# Substitutions in a minibinder against a DUF4367 protein

Our target was a DUF4367 domain-containing protein from Mediterraneibacter.

Target sequence: MESIESEDIDEIKAYKDIARVMGDSLVRLKYKPEDMVLKKYSIDSEQRRVTLFYQYGEQVIRYAMYTNSKDSSLGQKTVDNLINEYKVENGEKQIQVKEYEVKNTKEKRYIAEFEYKDVQYQLKGIMEKDEFEKILKNLFFCIKMRKFFKSQLFTYQRTITKEGGR

Starting binder: MDPDELVIEILKFEIRMKKKGKLTPELKKVVFRLVNYILFDDELYKKVLKAYEEELESIEKGDPDALKRVLEKVENQ

Modelled complex:
């Protein structure tokens, strides 16, 4: 049984696999809070959709990449109340952020959306405002394509061991 | 609740069970299979969601067997 638990080493491998699909469009999380660790990721090469799920305390933070306009509505609906919209600067780029008040708690949910080289990105989760913004301010935009990953059209790199049967 | 939101909730349940010392290898396998069904098959996602909603009270109470029953409902349909 292959472990699906995320580790720092697994995140390096995850981004290598993702780079084979996304190429120079890949935007990586350079900064993360110390206790924010990769727990699961999936790559759907057919739909060109990538999702990373990070554990952060008792929360799960989602970072998604998609190139299909059909995926633009991923996770847009919420029962939380929108209480603010603003932009966070990363160099010359401005990243739209929506702040929601989580129903029946004092917690805030943040959703950031941006586009880079025809890829749509979403970072979503419950966390401290300052930490969420620090992630956005430190996104790594790959300016130069690395020595090519062009030959890798599909990767089914899942943290899943094939499970027989029912 | 969309597929990624459901994945998030299942992973949060796993995190809670780990903190309570109730995360067994069996529960890890259950979580693994449910997440994969949700992410890779729209019809299985709908079955997981239905079963998850039927177990919602047990999940909120932290019943360590709640997700196993979710998986059983999905795989026995």
């Amino acid at each position: 049984m292959e472990s699906i638990e995320s580790e720092d080493i697994d995140e390096i491998k995850a981004y290598k696999d993702i780079a084979r699909v996304m190429g120079d469009s890949l935007v990586r999380l350079k900064y993360k809070p110390e206790d924010m660790v990769l727990k699961k990721y999936s790559i759907d090469s057919e739909q060109r959709r990538v999702t990373l799920f990070y554990q952060y305390g008792e929360q799960v933070i989602r970072y998604a990449m998609y190139t299909n306009s059909k995926d633009s509505s991923l996770g847009q609906k919420t029962v939380d109340n929108l209480i603010n919209e603003y932009k966070v600067e990363n160099g010359e780029k401005q990243i739209q952020v929506k702040e929601y008040e989580v129903k029946n708690t004092k917690e805030k949910r943040y959703i950031a959306e941006f586009e880079y080289k025809d890829v749509q990105y979403q970072l979503k989760g419950i966390m401290e405002k300052d930490e969420f913004e620090k992630i956005l301010k430190n996104l790594f935009f790959c300016i130069k394509m690395r020595k090519f990953f062009k030959s890798q059209l599909f990767t089914y790199q899942r943290t899943i061991t094939k499970e027989g049967g029912r | 609740m969309d597929p990624d939101e459901l994945v998030i909730e299942i992973l949060k349940f796993e995190i809670r069970m780990k903190k309570k010392g109730k995360l067994t290898p069996e529960l890890k396998k259950v979580v693994f299979r449910l997440v994969n069904y949700i992410l890779f098959d729209d019809e299985l996602y709908k079955k997981v969601l239905k079963a998850y909603e039927e177990e919602l009270e047990s999940i909120e109470k932290g019943d360590p067997d709640a997700l196993k029953r979710v998986l059983e409902k999905v795989e026995n349909q």

Every structure and outcome here reflects a model's prediction of the interface, not a laboratory measurement.

## D to Q at position 4

We began in the binder's first helix, where D4 formed salt bridges with the target's R49 and R62 and rested against F53. With Q there, predicted binding was much weaker. No reliable pose emerged, suggesting that the two arginines needed a negative charge opposite them.

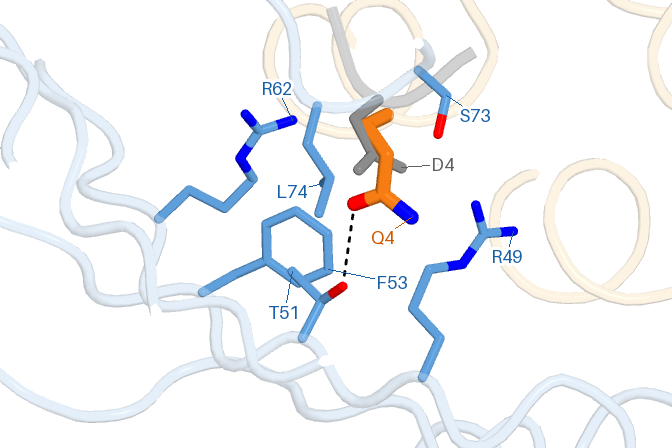
D to Q at position 4 near target R49, F53 and R62, with the old side chain gray, the new one orange and target residues blue. Each close-up shows one of several predicted models, with close polar atoms joined by dashes; some don't hold up in repeat predictions, and the text doesn't count them.

## L to A at position 39

On the second helix, L39 lay against the target's K40 and S42. Trimming it to A reduced predicted binding and left the placement uncertain. Alanine was probably too short to cover that surface.

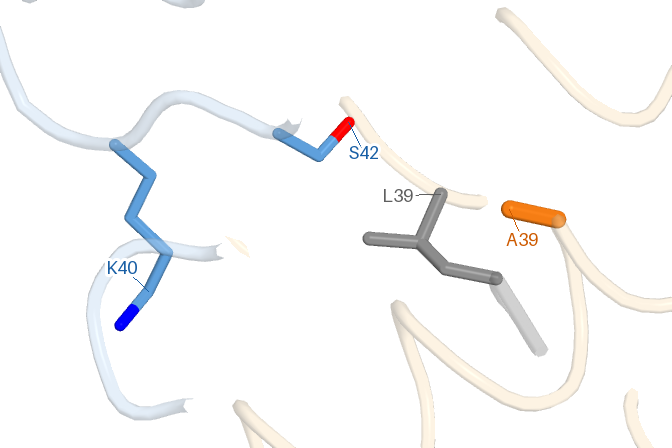
L to A at position 39, beside target K40 and S42.

## E to D at position 5, F to E at position 32

The binder's E5 only grazed target K124, while F32 touched target I4. Together, these substitutions improved predicted binding, and the variant became our reference, the design to beat. D5 formed a salt bridge with K124, and E32 had no stable partner. The bridge may have helped, but we could not separate the two contributions.

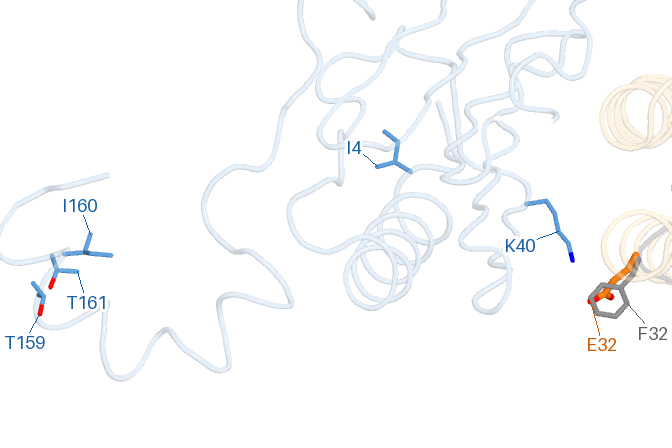
F to E at position 32, with target I4, K40 and T161.

## D to L at position 5, L to R at position 39

In that reference, D5 paired with target K124 and L39 leaned on target F53. The variant was expected to be a much weaker binder, and it had no dependable pose. Removing a salt bridge or bringing a positive charge near target K40 could each have hurt.

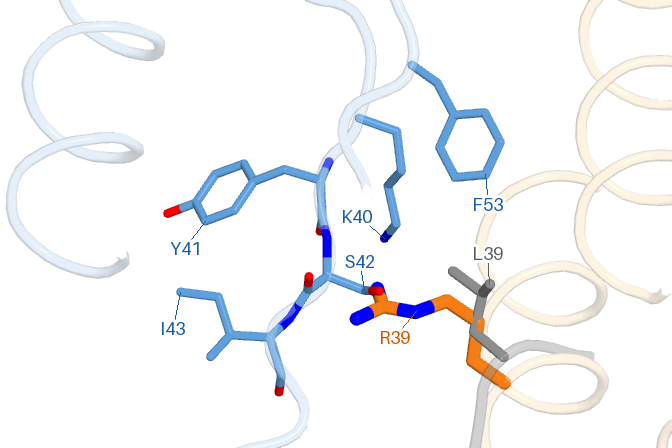
L to R at position 39, overlaid on the earlier pose near target K40, S42 and F53.

## K to R at position 12, E to D at position 32

Here K12 touched target V60, and E32 had no lasting contact. Predicted binding was essentially unchanged, so we kept the reference. R12 retained V60 and added a hydrogen bond to the target's E58 backbone, while D32 sat near the like-charged target E5. Perhaps the effects cancelled.

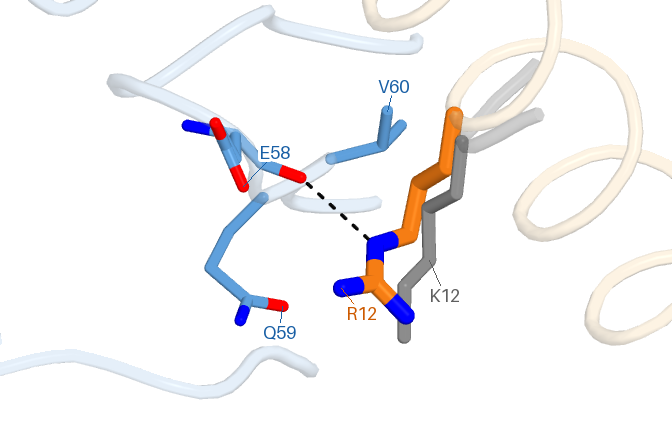
K to R at position 12, beside target E58, Q59 and V60.

## E to I at position 14, I to E at position 15, L to F at position 39

E14 had a salt bridge to target K39, I15 met target Q55 and E58, and L39 met target F53. Predicted binding fell sharply, and the model could not place the binder with confidence. Losing the bridge and putting an acid beside E58 were plausible causes, though the larger F39 might also have contributed.

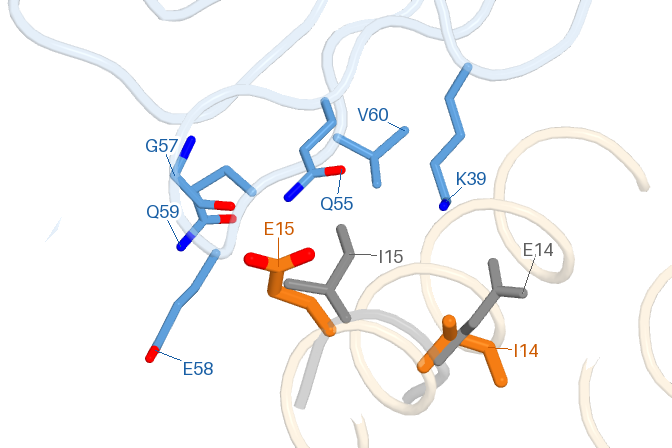
E to I at position 14 and I to E at position 15, overlaid on the earlier pose near target K39, Q55 and E58.

## D to S at position 4, I to R at position 8

D4 engaged the target's arginine pair, and I8 nestled against target F53, V60 and R62. This step left predicted binding much weaker, with no trustworthy pose. It removed the acid and put a positive charge on a largely hydrophobic patch beside R62, both probably unfavorable.

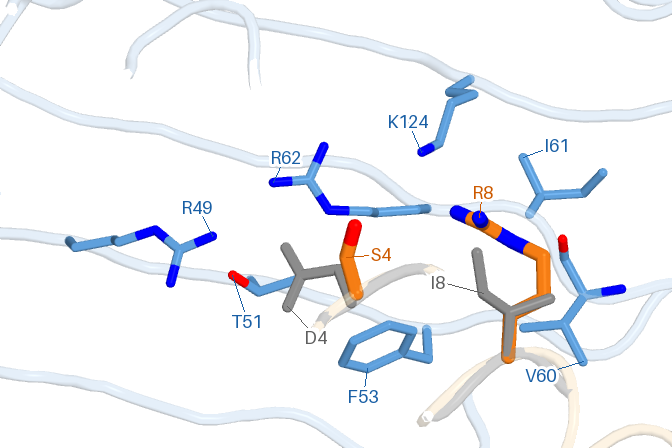
D to S at position 4 and I to R at position 8, overlaid on the earlier pose near target R49, F53, V60 and R62.

## D to E at position 4

Next, D4, still paired with target R49 and R62, was lengthened by one carbon. Predicted binding was stronger, giving us a new reference. E4 kept both salt bridges and the F53 contact, and now also touched and hydrogen-bonded to target T51. The extra reach apparently added a partner without sacrificing charge.

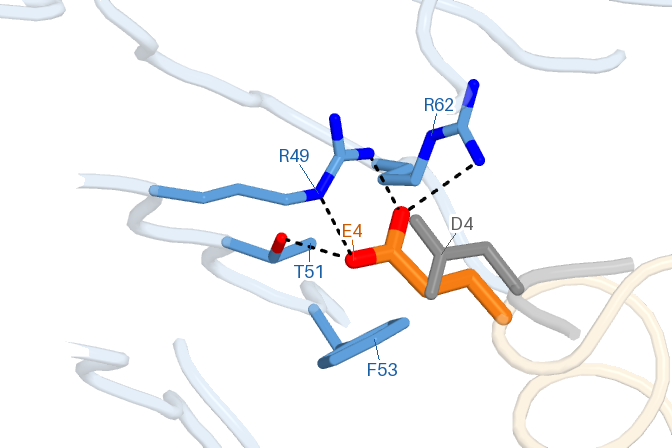
D to E at position 4, among target R49, T51, F53 and R62.

## N to D at position 36, F to D at position 40

At this point N36 had no consistent partner, and the binder's F40 touched target M1. Predicted binding was greatly reduced. D36 did form a salt bridge with target K40, but D40 made no stable contact and the binder shifted. Neighboring acids may have unsettled this end of the helix.

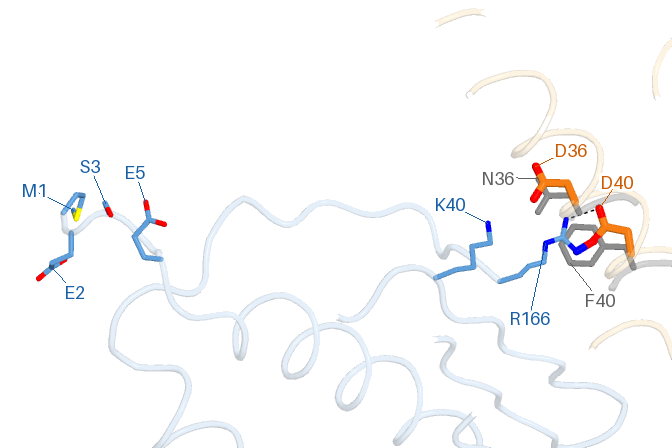
N to D at position 36 and F to D at position 40, with target M1 and K40.

## E to D at position 4, L to I at position 11

E4 reached target T51 as well as the arginines, while L11 spanned target K39, F53 and V60. We got a design expected to be a far weaker binder. D4 lost T51, and I11 lost K39. Having already compared D with E, we could suspect position 4, though isoleucine's branched shape may have added to the cost.

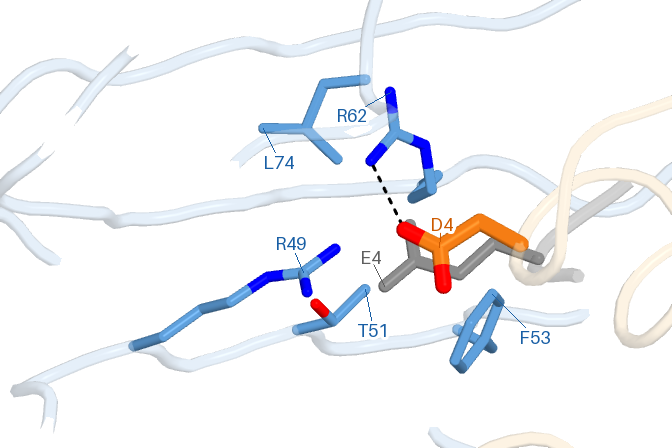
E to D at position 4, among target R49, T51, F53 and R62.

## K to R at position 19, L to G at position 39

K19 formed a salt bridge with target E58, and L39 now merely brushed target M1 and S42. Predicted binding was weaker. The pose moved, R19 touched target G57 and E58 without the bridge, and G39 had no steady partner. Glycine might also have loosened the helix.

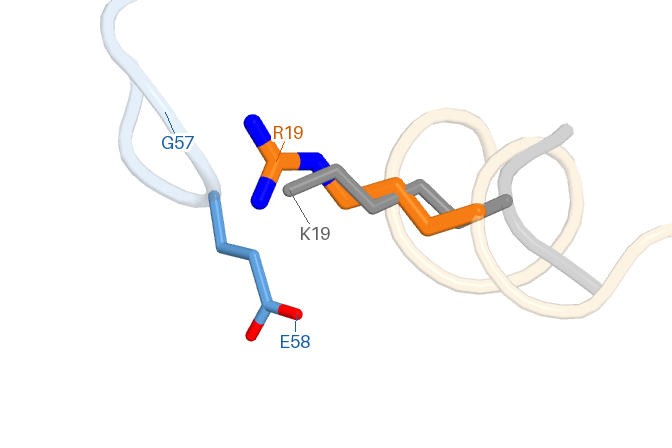
K to R at position 19, beside target G57 and E58.

## L to K at position 11, K to P at position 12

L11 covered target K39, F53 and V60, with K12 also against V60. Predicted binding dropped steeply, and no convincing pose remained. A lysine facing K39 could have been repelled, and proline tends to break helices.

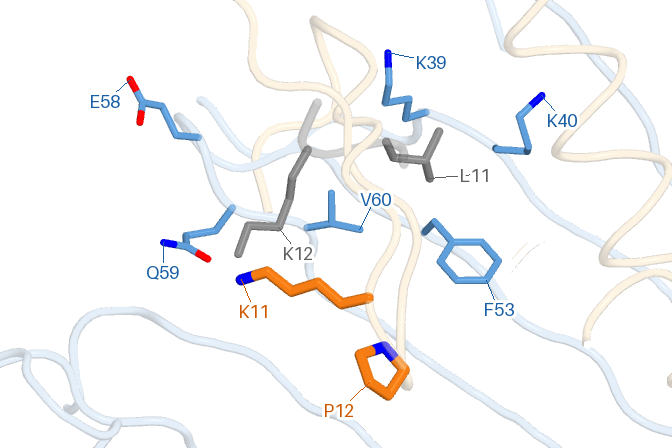
L to K at position 11 and K to P at position 12, overlaid on the earlier pose near target K39, F53 and V60.

## L to Y at position 11, F to L at position 40, D to N at position 41

L11 again started against target K39, F53 and V60. The binder's F40 touched target M1, and its loop residue D41 had no regular partner. The trio improved predicted binding and became the reference.

Y11 lay along target K39 and K40, while L40 and N41 made no lasting contacts. Elsewhere, E32 gained a salt bridge to K40, and K12 left V60. An aromatic ring can suit the hydrocarbon stems of lysines, but this step did not isolate the tyrosine.

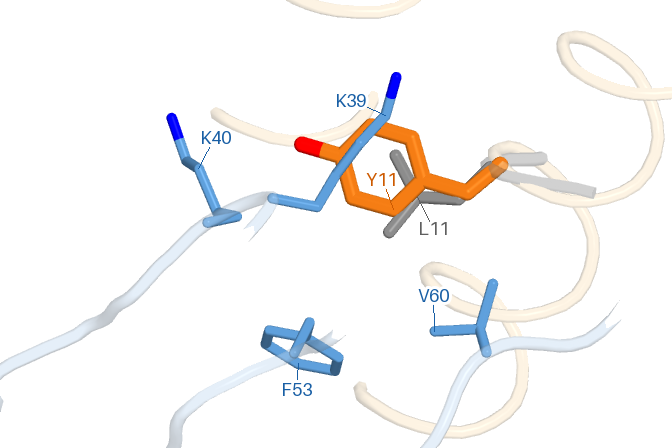
L to Y at position 11, with target K39, K40, F53 and V60.

## E to Q at position 4, Y to I at position 11

E4 held target R49, R62 and T51, and Y11 rested on the two target lysines. Predicted binding was much weaker. Q4 hydrogen-bonded to T51 and R62 but made no salt bridges. I11 touched target F53 and V60 instead of the lysines, and E32 lost its bridge to K40. As in our first step, an amide seemed a poor replacement for the acid, though position 11 may have shared responsibility.

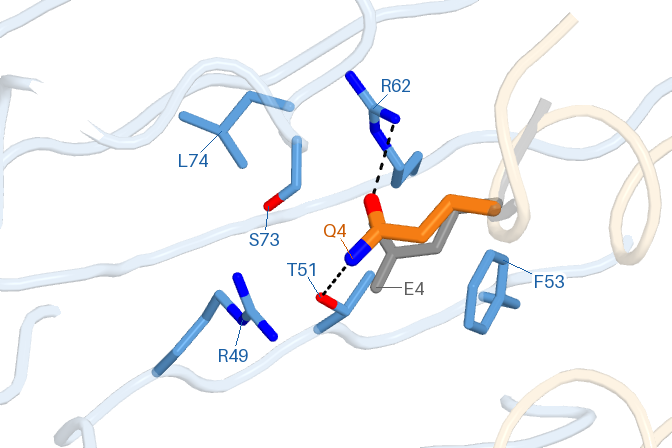
E to Q at position 4, among target R49, T51, F53 and R62.

## I to A at position 15, K to L at position 19

I15 contacted target Q55 and E58, and K19 was paired with E58. This variant was expected to be a stronger binder, and we carried it forward. A15 still touched E58, which L19 only skimmed. The pose shifted, with I8 gaining contact with target R62 and D5 losing its bridge to target K124. With those salt bridges gone, the contacts did not readily explain the gain.

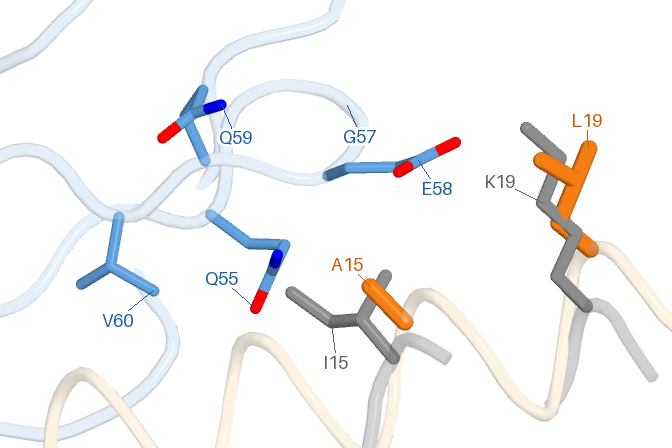
I to A at position 15 and K to L at position 19, near target Q55, G57 and E58.

## I to Y at position 8, K to Q at position 12, E to D at position 14

I8 sat on target F53, V60 and R62, K12 touched target Q59, and E14 paired with target K39. Predicted binding was sharply reduced, without a credible pose. Tyrosine may have crowded its site, or aspartate fallen short of K39, but the three effects were inseparable.

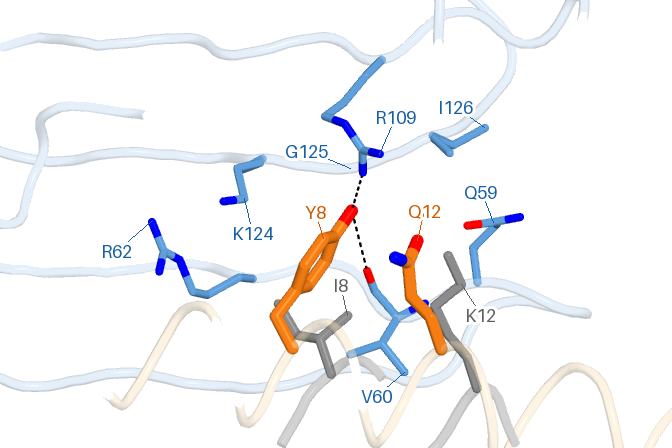
I to Y at position 8 and K to Q at position 12, near target Q59, V60 and R62.

## What this target wants

The best design emerged from the step at positions 15 and 19. It carried E4, D5, Y11, A15, L19, E32, L40 and N41, and its predicted binding was far stronger than at the start, with a confidently modelled interface.

Final binder: MDPEDLVIEIYKFEARMKLKGKLTPELKKVVERLVNYILLNDELYKKVLKAYEEELESIEKGDPDALKRVLEKVENQ

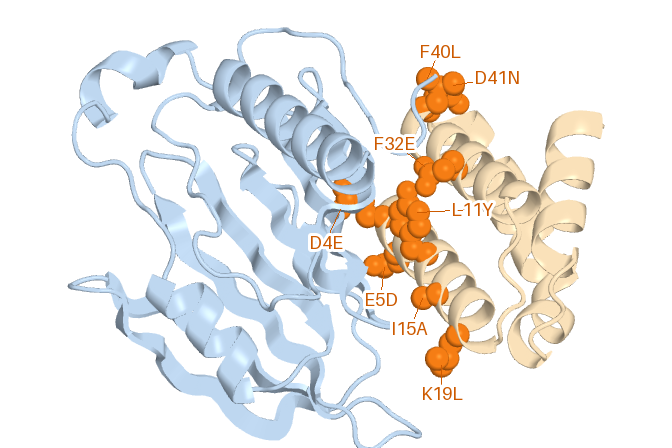
The final complex, with the target pale blue, the binder pale orange and side chains that differ from the start as orange spheres.

So what did the predictions favor? Most clearly, they favored an acid at binder position 4 facing target R49 and R62, preferably glutamate, which also reached T51. Beside it, compact hydrophobic V7 and I8 covered target F53, with I8 extending to V60 and R62.

The target's lysines formed the other anchor. K39 took a salt bridge from E14, Y11 lay across both K39 and K40, and the binder's E32, V35, N36 and L39 surrounded K40. Near target E58, a small A15 sufficed, and the salt bridge from position 19 was dispensable.

The predictions argued against neutralizing position 4 or shrinking L39. More tentatively, since these substitutions came in groups, they disfavored positive charge at binder positions 8, 11 and 39, isoleucine at 11, tyrosine at 8, acids at 15 and 40, replacing E14, and proline within the first helix.